# A nanobody against a winged helix-turn-helix regulator

A proline, its side chain closed into a ring, sits in a loop between two strands of our target, a winged helix-turn-helix transcriptional regulator from Thermoplasmata. What should a binder place against that loop and its surroundings?

The target: MDLIERHINMLKFTKDNQPIGITRLSEALSIPKHKVRYSLRLLEKDGLIVATPDGAVVSDKYREFMDGLESRLDGLISRIEDVKTGIPHT

The starting nanobody: QVQLQESGGGLVQPGGSLRLSCAASGDISSFDYMGWYRQSPGKQRELVATISKLGNTAHVYSVKGRFTISRENAKNAWYLQMNSLKPEDTGVYYCHAGDESGGESWGQGTQVTVSS

This is the structural model for those sequences.
Amino acid sequence: MDLIERHINMLKFTKDNQPIGITRLSEALSIPKHKVRYSLRLLEKDGLIVATPDGAVVSDKYREFMDGLESRLDGLISRIEDVKTGIPHT
Amino acid sequence: QVQLQESGGGLVQPGGSLRLSCAASGDISSFDYMGWYRQSPGKQRELVATISKLGNTAHVYSVKGRFTISRENAKNAWYLQMNSLKPEDTGVYYCHAGDESGGESWGQGTQVTVSS
């Protein structure tokens, strides 16, 4: 859960500030540099980040990834609301 | 020491196409990233497109849908296909490559001029 949130936040911040390096990401998101480095390698392996000499940039897959994630999150919200509505009050 | 040389630049009318090539003097499979930068008169050099060792690509917004980066490891080369060219695409285009150890190489640049 924490790793998933970190990756989403890193992708969004990178999109808005790219190219961006480990130090700026660490400072902006209040994440230790070693965790930023680890997560950037995972995101690169998944094809969501591309390294450049000036720092990380999001890949061409960013929009598709975020659109798929947004739809999944909307579905989860709806399911949570259904569960909440079904909770006995008495 | 890998040397990079661009080719394929020139003068073209708006709406035209050019294909830039970057030839490397050695094996490009060792590079972690390969890319294209451009510098317009009076502006800073900017990233245009990049391709990673794994084949993932990124294009800046101003060229997305018009430019396509690709590579051919067997030929030690990568390319920038430029379609629907606009006057604002005018500039010197540089190929660039590097690795995780901090090694990097730049080409000398090729002029692209989009003008009537």

All structures and outcomes here are model predictions, and experiments might show something different. Numbering runs sequentially along each chain, without an antibody scheme. Mutations are always in the binder, and each mutant is made from and compared with the reference, the best design so far.

## The target's Asp60 and nearby loops

The binder's His59, in CDR2, rests against the target's Asp60 and hydrogen-bonds to it. Does H59D make the predicted association less stable?

Yes, it becomes less stable, and the mutant has no reliable pose. Aspartate puts a negative charge where it would face another, which is a likely cause.

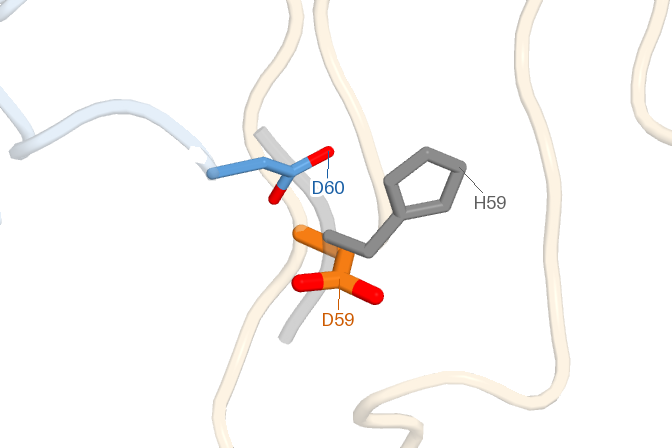
H59D beside the target's Asp60, with the old side chain gray, the new one orange and target residues blue. Throughout, dashed lines are the polar contacts of just the one model drawn; the discussion ignores those that don't recur across predictions.

The binder's Tyr33, in CDR1, lies on the target's Thr52 and Pro53. In CDR2, Thr57 hydrogen-bonds to Asp60 and Ala58 touches the target's Val50. True or false: with Y33D/T57W/A58T, the binder is predicted to bind less well than the reference.

True, and its placement becomes uncertain. Losing an aromatic ring or crowding CDR2 could each hurt, but we cannot separate the three mutations.

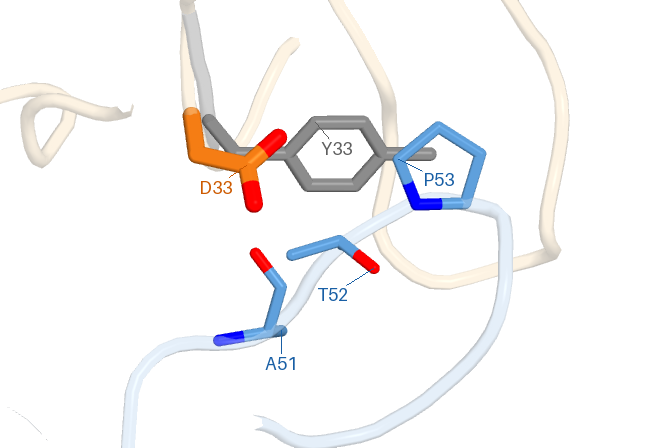
Y33D, laid onto the earlier design's pose, near the target's Ala51, Thr52 and Pro53.

## The helix around Glu44

In CDR2, Leu54 only grazes the target's helical Glu44 and Lys45, while Asn56 rests on the target's Gly47. Does L54R/N56H undermine the reference's predicted binding?

No, it builds on it by a wide margin and becomes the reference. Arg54 forms a salt bridge with Glu44 and lies against Lys45, while His56 stays on Gly47. Elsewhere, the binder's Tyr37 reaches Pro53, its Leu47 meets Thr52, and its Thr50 hydrogen-bonds to the backbone of the target's Ala51. The charge pair may help seat the whole face, though two residues have changed.

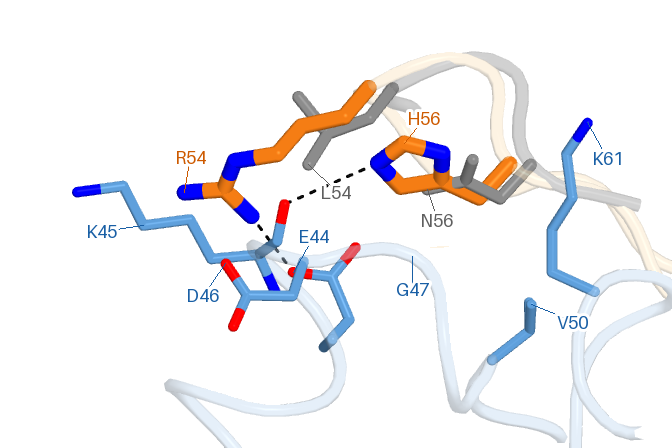
L54R/N56H among the target's Glu44, Lys45, Asp46, Gly47, Val50 and Lys61.

The binder's His56 now covers the target's Gly47. Does H56V make the modelled complex less stable?

Yes, stability falls. Valine touches Val50 as well as Gly47, but the Arg54 salt bridge, the Leu47 contact with Thr52 and the Thr50 bond to Ala51 all disappear. The binder's Glu100 also comes near the like-charged Glu44. A local gain seems to cost a better overall fit.

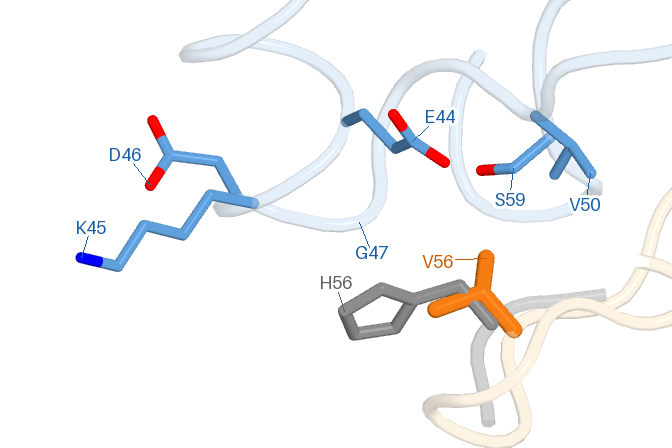
H56V with the target's Glu44, Lys45, Asp46, Gly47, Val50 and Ser59.

The binder's Arg54 pairs with Glu44 and leans on Lys45. True or false: with R54L, predicted binding falls below that of the reference.

True. Leucine hardly reaches Lys45, the Leu47 contact and Thr50 hydrogen bond are lost again, and the binder's Lys64 leaves Asp60. Because His56 remains, this reversal shows that arginine itself contributes, probably because its long, polar side chain suits the charged helix better.

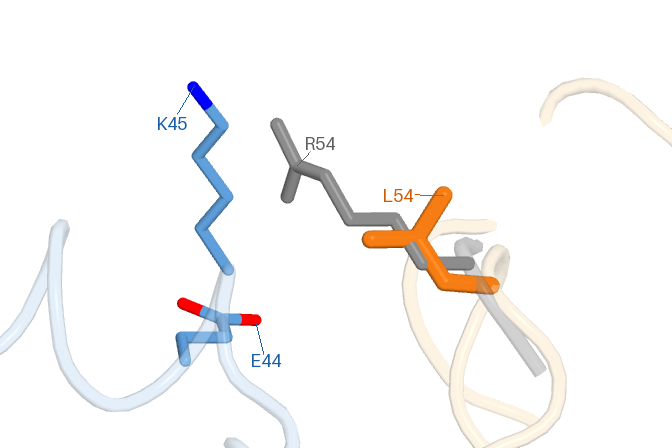
R54L opposite the target's Glu44 and Lys45.

## CDR3 and its neighbors

The binder's His56 still sits on Gly47. In CDR3, Glu100 makes a salt bridge with the target's Arg41, and Glu104 brushes Pro53. Does H56V/E100F/E104D undermine the reference's computed hold on the target?

No, it improves on it, and we carry all three mutations forward. Phe100 lies against Arg41, Glu44 and Ala51, Val56 touches Gly47 and Val50, and the binder's Trp106 joins in at Pro53. Asp104 has no consistent partner. Notice that H56V, unfavorable alone, is tolerated in this company, perhaps because Glu100 is no longer there to approach Glu44.

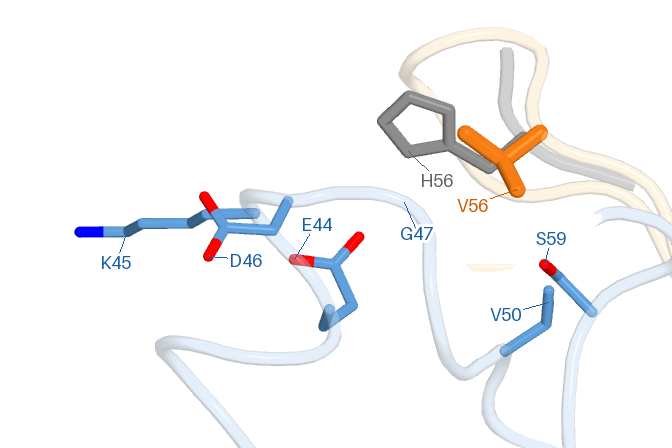
H56V in the triple mutant, with the target's Glu44, Lys45, Asp46, Gly47, Val50 and Ser59.

The binder's Phe100 spans Arg41, Glu44 and Ala51. Is the association expected to be less stable with F100E?

Yes, it is less stable. The glutamate finds no lasting contact, not even its former salt bridge. The binder's Thr50 loses its hold on Ala51 and Thr52, and Ala58 leaves Val50. This isolates a contribution from phenylalanine, whose ring probably covers the carbon-rich stems of the charged side chains without being repelled by either.

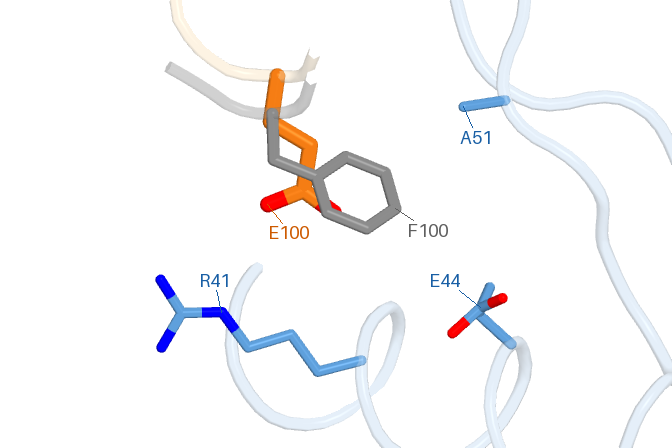
F100E facing the target's Arg41, Glu44 and Ala51.

The binder's His59 hydrogen-bonds to Asp60, while Phe100 covers the patch beside Arg41. True or false: H59Y/F100I leaves the binder with weaker predicted binding.

True, and by a lot, with no dependable pose remaining. Tyrosine may be too long for histidine's place, and branched isoleucine lacks a flat face, but either could be responsible.

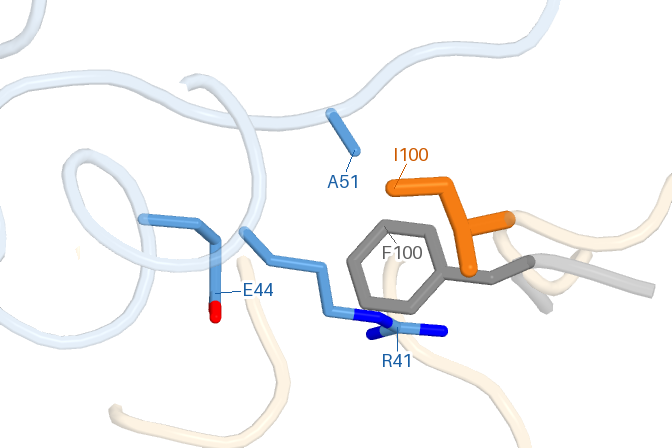
F100I near the target's Arg41, Glu44 and Ala51.

The binder's Ala58 fits against the target's Val50 and Ser59, and Phe100 against Arg41, Glu44 and Ala51. Does A58N/F100Q undermine the modelled binding?

Yes, severely, and the binder cannot be placed with confidence. Both mutations put a polar amide where a nonpolar group was packed, which may explain their joint cost.

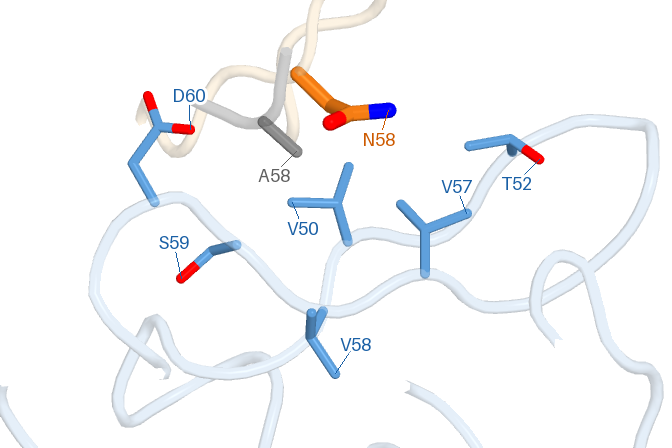
A58N among the target's Val50, Thr52, Val57, Val58, Ser59 and Asp60.

## The Pro53 loop

The binder's His96, in CDR3, touches the target's Pro53. Does H96F make the computed association less stable?

No, it becomes more stable, and this mutant is the new reference. Phe96 contacts both Thr52 and Pro53. The framework's Tyr37 trades Pro53 for packing and a hydrogen bond with the target's Asp54, and Leu47 gains the target's Val57. A nonpolar ring plausibly suits proline and the threonine methyl group better than histidine does.

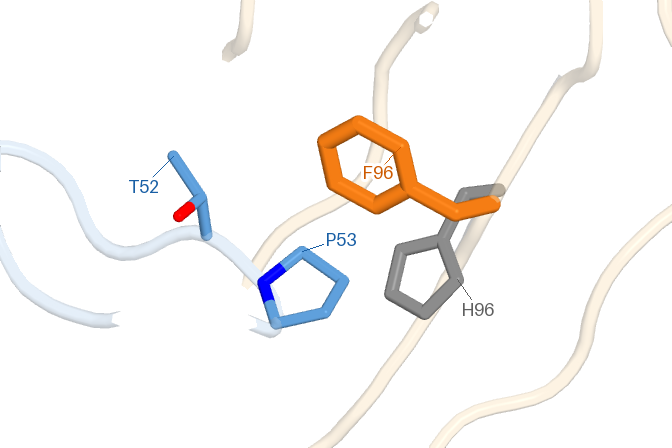
H96F against the target's Thr52 and Pro53.

The binder's Tyr33 now stretches over Ala51, Thr52 and Pro53. True or false: with Y33R, the binder is expected to bind less well.

True. Arginine keeps Ala51 and Thr52 but loses Pro53, and Tyr37 regaining the proline does not make up the difference. Aromatic rings often stack well on proline, and a flexible, charged chain is probably a poor substitute.

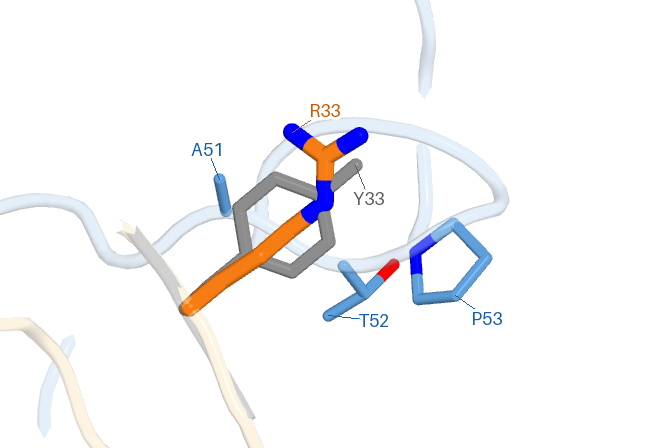
Y33R beside the target's Ala51, Thr52 and Pro53.

## CDR2 and the rings beside it

The binder's Arg54 pairs with Glu44 and touches Lys45. Its Thr57 bonds to Asp60, both backbone to backbone and through a further hydrogen bond. Does R54D/T57F undermine the reference's predicted grip?

Yes, it weakens it. The new aspartate makes no stable contact. Phe57 rests on Asp60 and keeps only the backbone bond, while Ala58 loses Val50. An acid facing Glu44 and the missing threonine hydroxyl are both plausible costs.

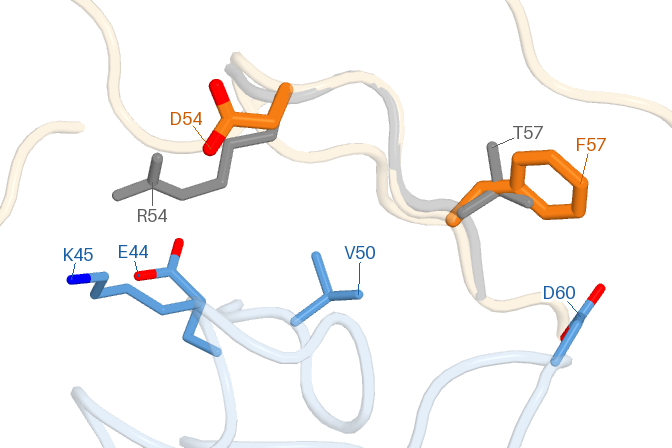
R54D/T57F with the target's Glu44, Lys45, Val50 and Asp60.

In CDR2, Thr50 touches Val50 and Thr52 and bonds to the Ala51 backbone, while Ser52 skims Glu44 and Val50. The binder's Phe96 covers Thr52 and Pro53. Does T50S/S52R/F96V destabilize the modelled association?

Yes, greatly, and no trustworthy pose emerges. Two side chains shrink and a small one becomes bulky, so both gaps and crowding are possible.

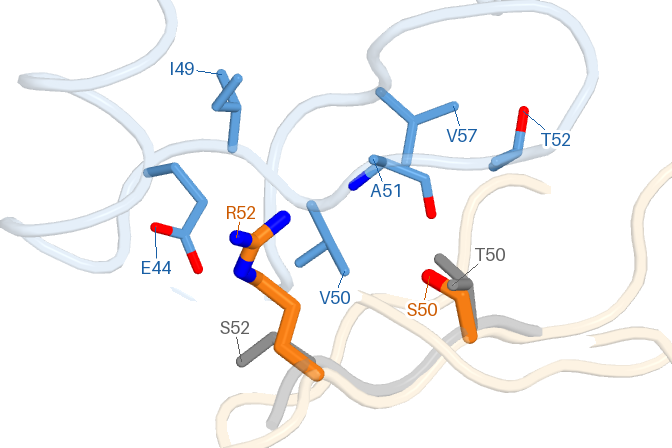
T50S/S52R, laid onto the earlier design's pose, near the target's Glu44, Ile49, Val50, Ala51, Thr52 and Val57.

The binder's Ser52 lies lightly by Glu44 and Val50, Val56 touches Gly47 and Val50, and His59 bonds to Asp60. True or false: S52M/V56M/H59S lowers predicted binding.

True, it is far lower. Yet Met52 packs against Glu44, Val50 and Ala51, and Met56 extends to the target's Ser59 and Lys61. Meanwhile, the binder's new Ser59 scarcely reaches Asp60, and Ala58 loses Val50. The added packing may be outweighed by the lost hydrogen bonds, or may itself displace CDR2.

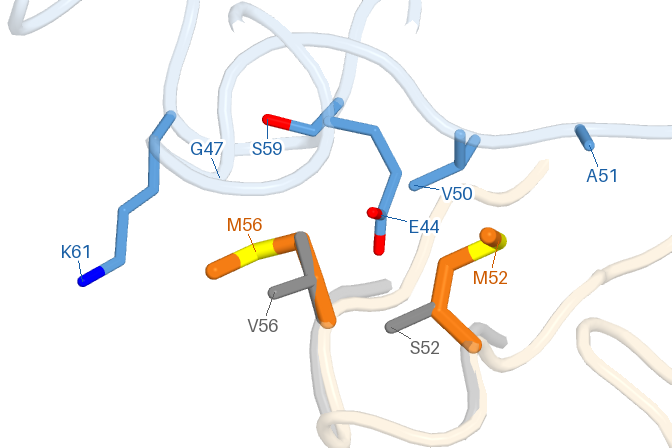
S52M/V56M among the target's Glu44, Gly47, Val50, Ala51, Ser59 and Lys61.

The binder's Tyr33 and Phe96 both lie on Thr52 and Pro53, with Tyr33 also on Ala51. Does Y33D/F96Y undermine the predicted interaction?

Yes, heavily, leaving the pose unresolved. Aspartate again replaces the ring at position 33, which makes it a suspect, but the added hydroxyl at 96 could also interfere.

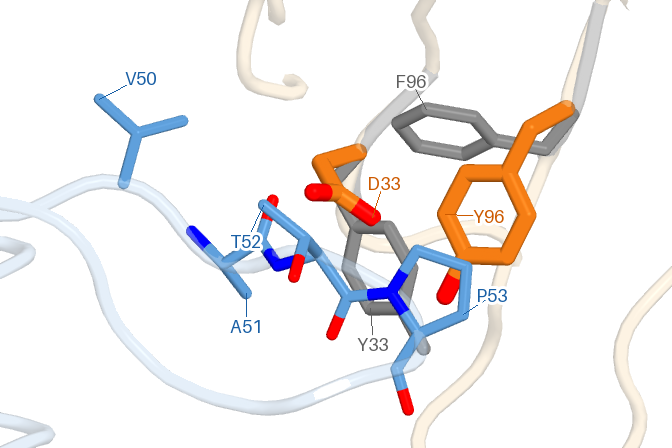
Y33D/F96Y, laid onto the earlier design's pose, by the target's Val50, Ala51, Thr52 and Pro53.

The binder's Tyr33 covers Ala51 through Pro53, and Arg54 engages Glu44 and Lys45. Does Y33F/R54H make the predicted association less stable?

No, stability is about the same, and the reference stands. Phe33 keeps the same partners, suggesting that the ring matters more than the hydroxyl. His54 only just reaches Glu44, so the salt bridge appears dispensable here, although one mutation could be offsetting the other.

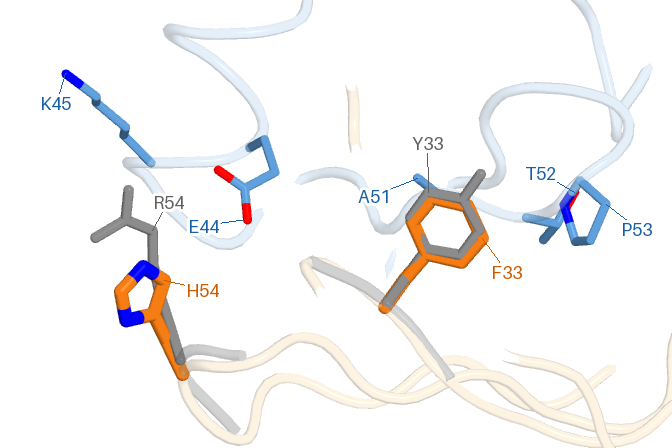
Y33F/R54H with the target's Glu44, Lys45, Ala51, Thr52 and Pro53.

## The whole interface

The best design carries L54R/N56V/H96F/E100F/E104D. It has a confidently modelled interface and is predicted to bind far better than the starting nanobody.

Its sequence: QVQLQESGGGLVQPGGSLRLSCAASGDISSFDYMGWYRQSPGKQRELVATISKRGVTAHVYSVKGRFTISRENAKNAWYLQMNSLKPEDTGVYYCFAGDFSGGDSWGQGTQVTVSS

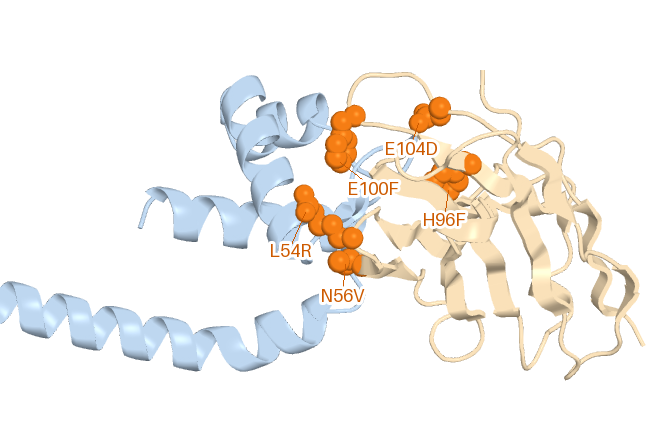
The final complex, with the target pale blue, the binder pale orange and side chains that differ from the start as orange spheres.

So what does this target want? The predictions favor aromatic rings on its Thr52–Pro53 loop: tyrosine or perhaps phenylalanine at binder position 33, and phenylalanine at 96, supported by the framework's Tyr37, Leu47 and Trp106. On the helix, they favor phenylalanine at 100 across Arg41 and Glu44, and arginine at 54, where histidine may also serve.

Along CDR2, they favor keeping Thr50 for the Ala51 backbone, Thr57 and His59 for Asp60, and compact residues at 52, 56 and 58 near Val50, though most of that evidence comes from combined mutations.

They disfavor acids facing Glu44 or Asp60, charged replacements for the rings, and bulk added to CDR2 at the expense of its hydrogen bonds.